# Designing a minibinder for a hemerythrin domain-containing protein

The target is a hemerythrin domain-containing protein from Oxalobacteraceae.

Target sequence: MTTTVTQDAIALLKADHREAEDLFAQYEKLKDTDKTQEKFEIAKKVCGALLIHMEIEEKLFYPRVRGAVHDDDLVNEAVVEHAGAKELIEQLGALKPDDPMFDAKIKVLSEQIEHHVEEEEKEMFPKAETSGLNLDQLGEELFTAKNKLRVEHGMPPA

Starting binder sequence: DESSAIDEELERLLRELLEALNRYPDGSDASIRARRFIRYAFQAVRNGESPDVIRVYIEFILKRLDGRIDPDVFRRLRRLFERIFDRDRQ

The predicted pose of the binder on its target:
């Protein structure tokens, strides 16, 4: 008999944040090297993971937080930060792996994600945790959506 | 000192961008984001980040100022930006 391990919405989203941070740290170790293919593979991983993470936040998590926390400015700010990150990701996807601006765009993306993560974990997530939201159920919904998106984009399930 | 001279030009540009934004306060998301990017760009200069990183931030600032400040001021600031960074492409 297997026991279902429930990962609540906040734990799931924080795990995504740690994955992105780890990938950016891996990139940073290589930034001044000519290991273009390794850097490109890391960049693809972090950009793909971020796009799926932002989509499940925007479609599932943020609407629930908006309704429960009654702080539209927090959610609106997070969405604007997502738009900036998506713009950088799009720019990176249009670059050749050896483009001289590649390292700089990854660095800026990492700094913007760091700021976004800090604001979510310091401000939004604590309010969501005390809001009465069913974070266990929302976690299951986020996990399902994340896996569906990964399949649609040719990525292994989480 | 070439590095120091470029940093001084970048800080001057960032101060002019901030001044232009302060002249036309509107409380919009774009204005708030532009102010944040200006702070990040100043930090990048002080931390010795590459000019390419600072360029990326300034491009984001300019995109958010377009249409929100005096068009003549915007064009002048964009021209200054281009002169600073196009020098590196010669």
């Amino acid at each position: 008999m297997t026991t279902t391990v429930t990962q609540d919405a906040i734990a799931l989203l924080k795990a995504d944040h740690r994955e992105a941070e780890d990938l950016f740290a891996q990139y940073e170790k290589l930034k001044d090297t000519d290991k273009t293919q390794e850097k490109f593979e890391i960049a693809k991983k972090v950009c793909g993971a971020l796009l799926i993470h932002m989509e499940i936040e925007e479609k599932l998590f943020y609407p629930r937080v908006r309704g429960a926390v009654h702080d539209d400015d927090l959610v609106n700010e997070a969405v604007v930060e997502h738009a900036g990150a998506k713009e950088l990701i799009e720019q990176l996807g249009a670059l050749k792996p050896d483009d001289p601006m590649f390292d700089a765009k990854i660095k800026v993306l990492s700094e913007q994600i760091e700021h976004h993560v800090e604001e979510e974990e310091k401000e939004m997530f604590p309010k969501a945790e005390t809001s009465g939201l069913n974070l266990d159920q929302l976690g299951e919904e986020l996990f399902t959506a994340k896996n569906k998106l990964r399949v649609e984009h040719g990525m292994p399930p989480a | 000192d070439e590095s120091s001279a470029i940093d001084e030009e970048l800080e001057r540009l960032l101060r002019e961008l901030l001044e232009a934004l302060n002249r036309y306060p509107d409380g919009s998301d774009a204005s708030i984001r532009a102010r944040r990017f200006i702070r990040y760009a100043f930090q990048a200069v002080r931390n010795g980040e590459s000019p390419d990183v600072i360029r990326v931030y300034i491009e984001f600032i300019l995109k958010r100022l377009d249409g929100r400040i005096d068009p003549d001021v915007f064009r002048r600031l964009r021209r200054l930006f281009e002169r600073i960074f196009d020098r590196d492409r010669q």

All structures and outcomes here are inferred from computational predictions, and none is measured.

## Along binder helix 2

Problem: The starting binder is the first reference, the design a step is compared against. What does A30L, in its helix 2, do?

Solution: Predicted binding is improved, and the L30 design becomes the reference. Neither alanine nor leucine keeps a consistent contact with the target, although binder R36 gains a hydrogen bond to target Q112. Leucine may adjust how the helix sits, but its own contacts do not explain the gain.

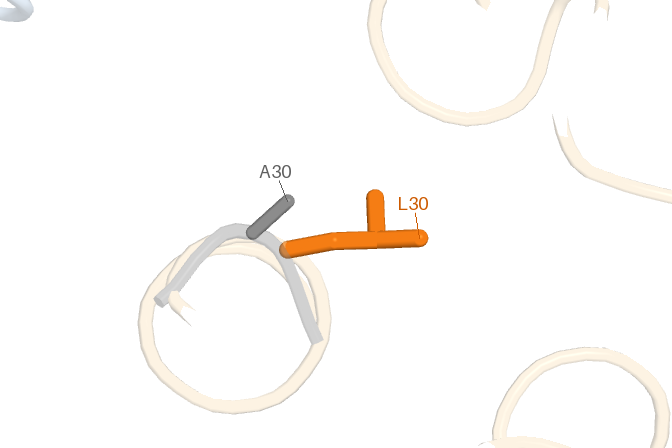
A30L is shown with the old side chain in gray and the new one in orange; target residues, blue in close-ups, are too distant to appear here. These views use one predicted model apiece and draw its polar contacts as dashes; the discussion ignores those that don't recur across predictions.

Problem: How does the binder respond to F37Y, further along the same helix?

Solution: The change is predicted to weaken binding greatly, so F37 stays. Phenylalanine rests against target Q112, whereas the tyrosine variant cannot be placed reliably on the target. Tyrosine adds only a hydroxyl group, which suggests that this site has little tolerance for extra length or polarity.

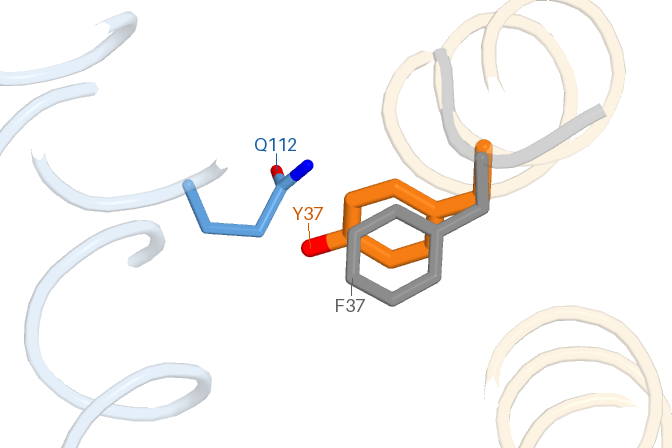
F37Y is shown beside target Q112, with the variant laid onto the reference pose.

Problem: What follows from D29F, which replaces an acid in binder helix 2 with an aromatic ring?

Solution: It is computed to be unfavorable and is dropped. Aspartate lies against target V80, while phenylalanine finds no lasting contact. A hydrophobic ring might seem a natural partner for valine, but this one is probably too large to settle in the same place.

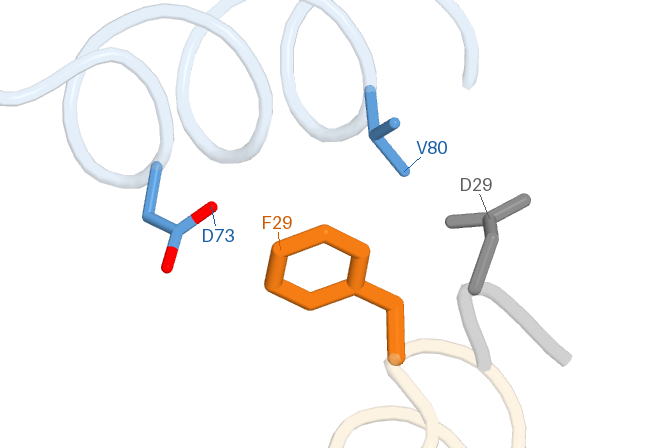
D29F is shown with target D73 and V80.

Problem: What happens when phenylalanine goes one turn along the binder helix, as R33F?

Solution: This change is predicted to strengthen binding and joins the reference. Arginine touches target V80, and phenylalanine keeps that contact while also reaching target G84. Glycine has no side chain and leaves a shallow hollow on a helix, which a flat ring plausibly covers better than a flexible, charged chain.

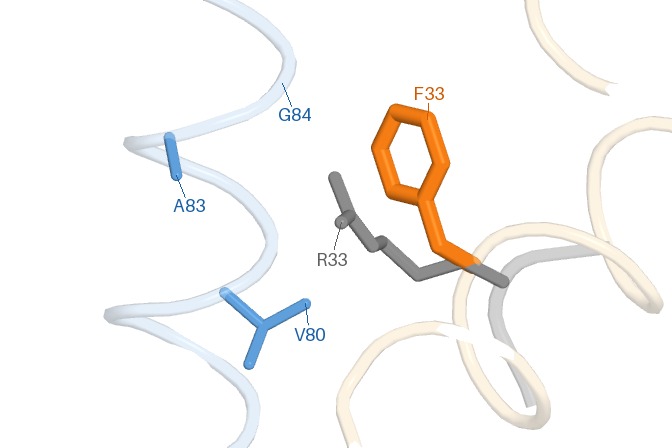
R33F is shown with target V80, A83 and G84.

Problem: How does Y40E, also in binder helix 2, compare with the reference?

Solution: Predicted binding is sharply reduced, and Y40 is retained. Tyrosine leans on target E111, but glutamate only grazes target Q112, and binder Y57 stops packing against that glutamine. The likely costs are the lost aromatic surface and a new negative charge near the acidic E111.

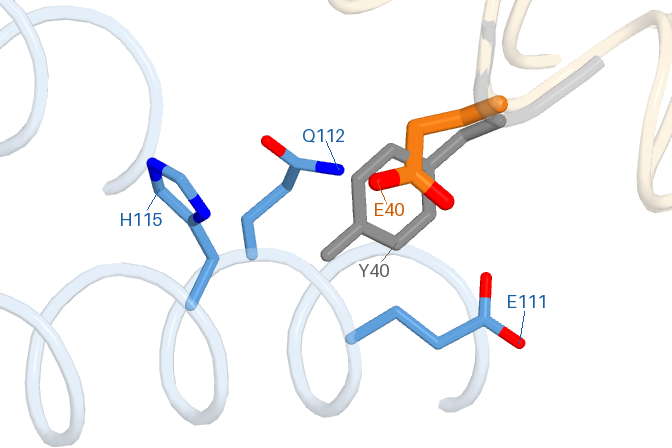
Y40E is shown with target E111, Q112 and H115.

## Binder helix 3 and the loop beyond it

Problem: R55Q removes a positive charge from binder helix 3. What is the effect?

Solution: Predicted binding is essentially unchanged, and the reference keeps R55. Both side chains lie against target M101. Methionine offers no charge to pair with, so the contact probably uses the hydrocarbon stretch that arginine and glutamine share.

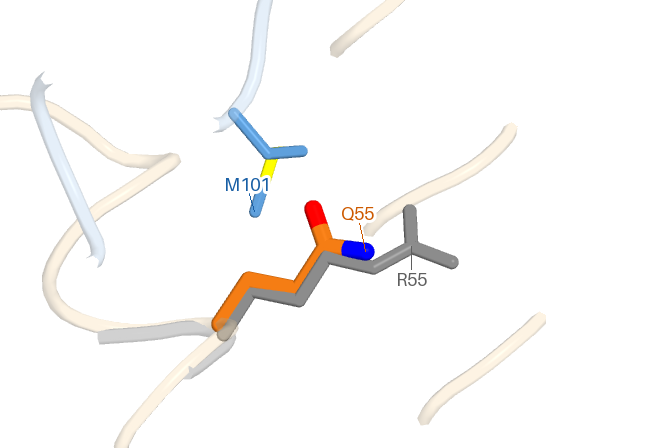
R55Q is shown next to target M101.

Problem: What does reversing a charge in the binder's loop, with D66K, do?

Solution: The change is predicted to be harmful and is not kept. Neither residue is in regular contact with the target, so the contacts leave this result unexplained. An effect on the loop's shape or on the binder's overall charge is possible.

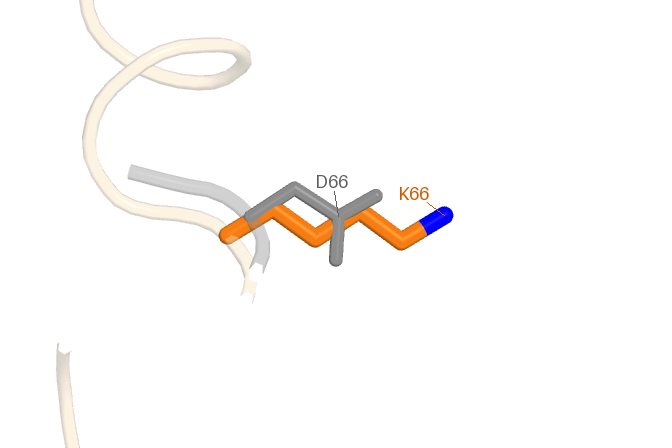
D66K is shown with no target residue near enough to draw.

Problem: How does D52T, in binder helix 3, fare?

Solution: Predicted binding is reduced, so D52 remains. Aspartate touches target M101, and threonine touches target A104 as well, showing that an added contact need not be a gain. Threonine's branch close to the backbone may fit awkwardly here, though the contacts do not establish a cause.

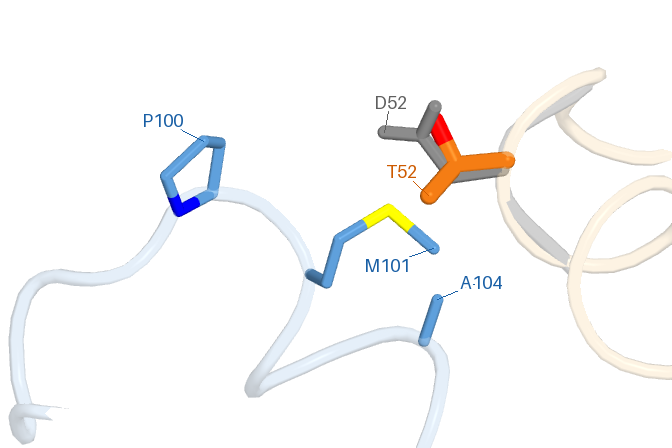
D52T is shown with target P100, M101 and A104.

## Across binder helices 2 and 3

Problem: This step combines D29A in binder helix 2 with K63A in helix 3. What is the result?

Solution: The pair is computed to be favorable, and both changes enter the reference. A29 preserves the contact with target V80, while A63 gives up lysine's salt bridge to target E87. Elsewhere, binder L30 now meets target V80 and binder F60 reaches target Q91, although binder V56 loses target K105.

Removing an acid near target E77 may ease repulsion, and alanine generally stabilizes helices. Exposed salt bridges are also often worth little, since water competes for both charges. Neither change is tested alone, so the credit belongs to the pair.

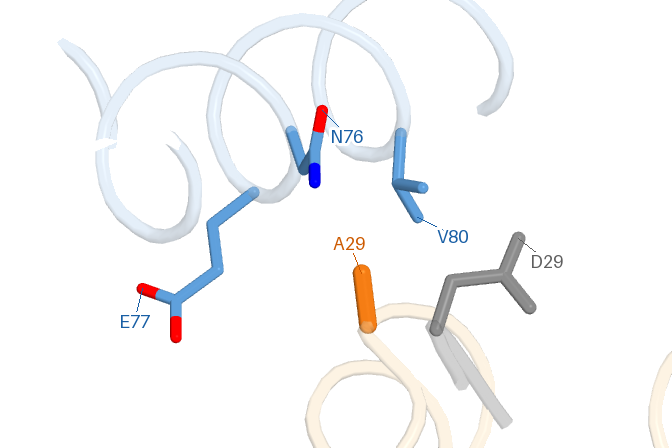
D29A is shown with target N76, E77 and V80, with the old binder laid onto the new pose.

Problem: What comes of making R55Q and F60L together in binder helix 3?

Solution: Together they are predicted to weaken binding, and neither is adopted. Q55 settles against target M101, which arginine only brushes in this reference, and binder V56 regains target K105. However, F60 spans target G84, E87, L88 and Q91, whereas leucine reaches just E87 and L88. Since R55Q alone makes little difference in the earlier step, losing the broad ring is the likelier cause.

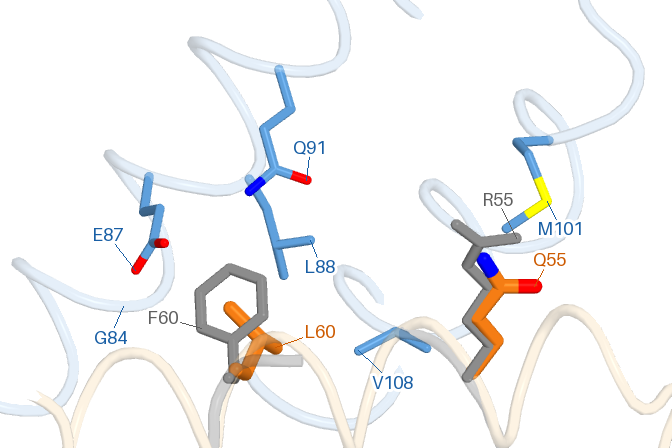
F60L and R55Q are shown with target G84, E87, L88, Q91, M101 and V108.

Problem: What does the same exchange of phenylalanine for leucine do in binder helix 2, as F37L?

Solution: It is predicted to be helpful, and L37 is carried forward. Leucine keeps the contact with target Q112. Binder R36 gains a hydrogen bond to target H115, while binder A29 and R55 pick up packing against target N76 and M101, respectively. In exchange, binder L30 leaves target V80, and binder F60 leaves target E87 and Q91.

Taken with F37Y, this suggests that position 37 suits a compact nonpolar side chain, perhaps because it lets the neighboring residues seat better.

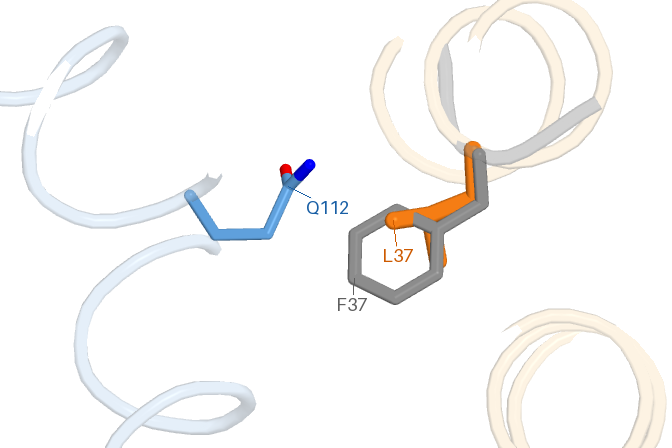
F37L is shown beside target Q112.

Problem: With L37 in place, what does R55Q in binder helix 3 do by itself?

Solution: The change is predicted to be harmless but brings no clear gain, so the reference stands. Glutamine takes over arginine's contact with target M101, supporting the inference that the charge matters little there.

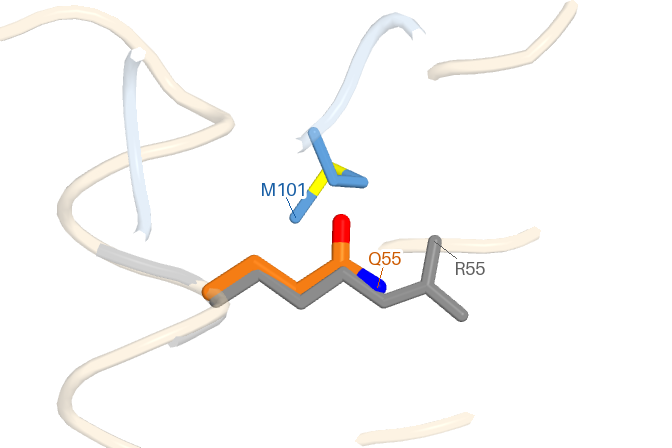
R55Q is shown with target M101.

## Near target E77

Problem: I32R puts a positive charge on binder helix 2. How does the design respond?

Solution: Predicted binding stays about the same, and I32 is kept. Isoleucine hardly reaches target E77, while arginine lies against it and forms a salt bridge. The attraction may be offset by the cost of stripping water from the charges and holding a long side chain still.

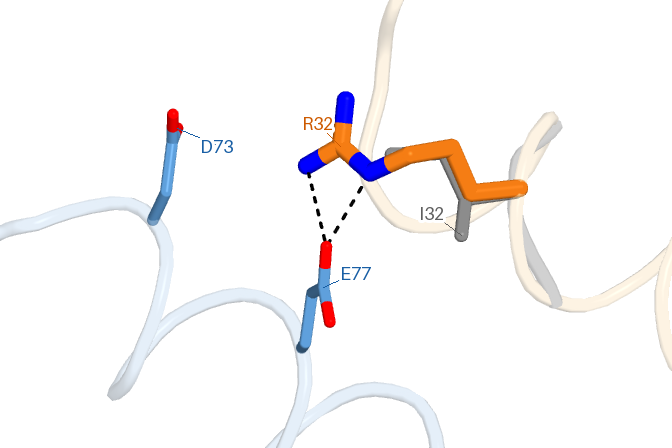
I32R is shown with target D73 and E77.

Problem: What if I32R is combined with the binder loop change D66K?

Solution: The combination is computed to be roughly neutral and is set aside. In place of isoleucine's glancing contact, R32 packs against target E77 and forms salt bridges with it and target D73. Position 66 still has no consistent target partner. Because D66K alone is unfavorable in an earlier reference, the arginine may be compensating for it, but the different backgrounds leave that uncertain.

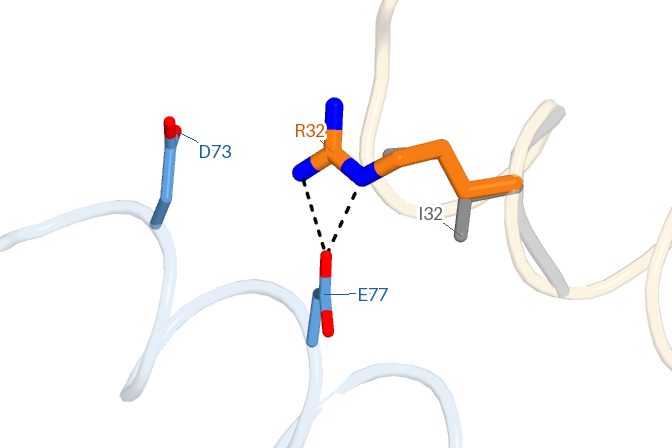
I32R, from the paired change, is shown with target D73 and E77.

## Around target M101 and A104

Problem: What is the effect of V53W in binder helix 3?

Solution: It is computed to be strongly unfavorable, and V53 stays. Valine nestles against target A104 and K107, while the tryptophan variant yields no trustworthy binding arrangement. The helices probably approach too closely here to admit so large a ring system.

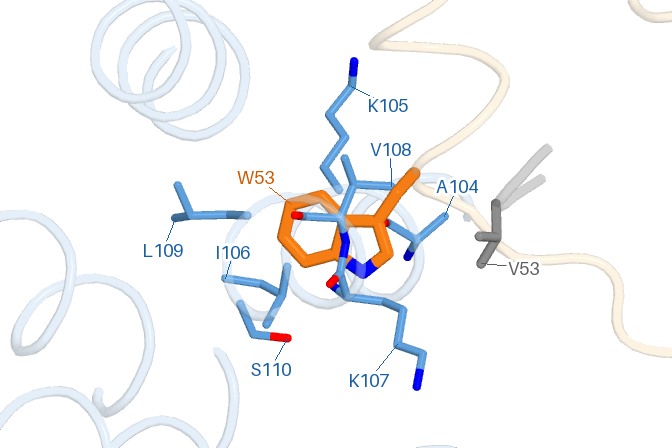
V53W, laid onto the reference pose, is shown with target residues A104 through S110.

Problem: How does the binder take D52P, at the neighboring position in helix 3?

Solution: Predicted binding is about unchanged, so the reference keeps D52. Proline maintains the contact with target M101, and binder E49 no longer sits close to the like charge of target E111. Proline often disrupts helices but is tolerated in their first turn, about where this residue lies. The result also suggests that losing the charge is not enough to explain the predicted cost of D52T.

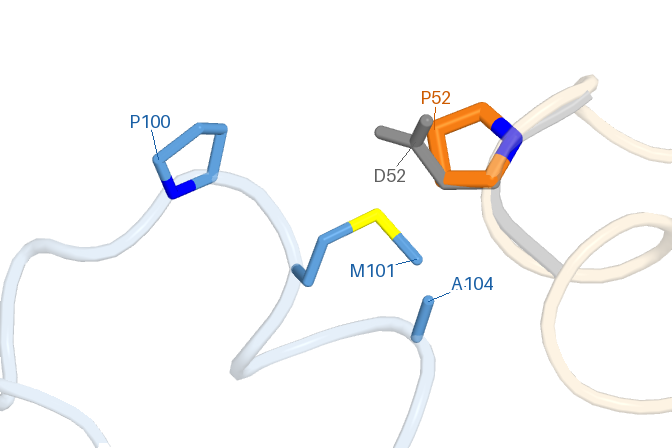
D52P is shown with target P100, M101 and A104.

Problem: A29L in binder helix 2 and V56I in helix 3 both enlarge a nonpolar side chain. What do they do together?

Solution: The pair is predicted to weaken binding severely and is discarded. L29 keeps alanine's contacts with target N76 and V80 but loses E77. I56 adds target M101 to valine's contacts with A104, K105 and V108. Meanwhile, binder F33, L37 and R55 lose their packing against target E81, Q112 and M101, respectively.

Such scattered losses suggest that the added bulk props the surfaces apart. D29F also hints at limited room at position 29, but either change, or both, could be responsible.

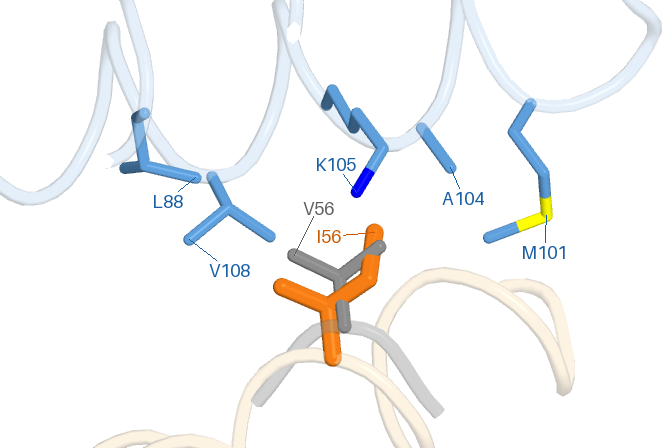
V56I is shown with target L88, M101, A104, K105 and V108.

## The whole interface

The best design carries D29A, A30L, R33F, F37L and K63A. Its predicted binding is greatly improved over the start, and its interface is modelled with confidence.

Final binder sequence: DESSAIDEELERLLRELLEALNRYPDGSALSIFARRLIRYAFQAVRNGESPDVIRVYIEFILARLDGRIDPDVFRRLRRLFERIFDRDRQ

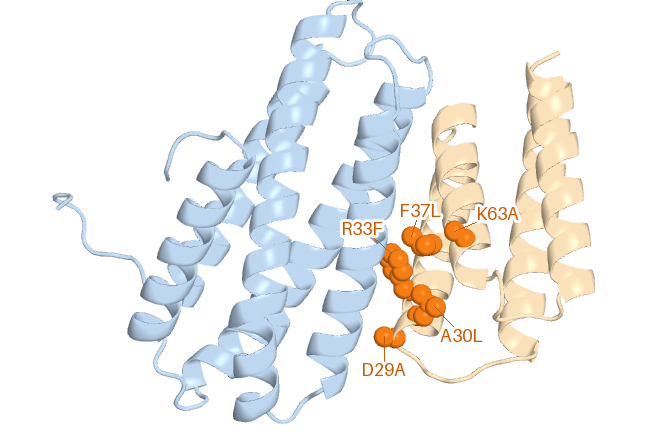
The final complex is shown with the target in pale blue, the binder in pale orange and the side chains that differ from the start as orange spheres.

The predictions favor aromatic rings around target G84. Binder F33 covers target V80, E81 and G84, and binder F60 covers target G84 and L88. They also favor tyrosine over an acid at binder position 40, near target E111, although Y40 is not among the final design's consistent contacts.

Elsewhere, compact nonpolar side chains appear to fit best: binder A29 against target V80, binder L37 against target Q112, and binder V53 and V56 around target A104. The predictions argue against phenylalanine at 29, tyrosine at 37, tryptophan at 53, and enlarging 29 and 56 together. D52T and, on its own, D66K are also unfavorable, for less evident reasons.

Polar contacts complete the modelled interface. Binder R36 forms a salt bridge with target E81 and a hydrogen bond with H115, binder Y57 hydrogen-bonds to target E111 and Q112, and binder R64 pairs with target E87. No step tests these binder residues, and a further salt bridge from position 32 brings no computed gain. Overall, the predictions favor nonpolar side chains sized to each site, with broad rings over the target's glycine and smaller groups where the helices seem to meet closely.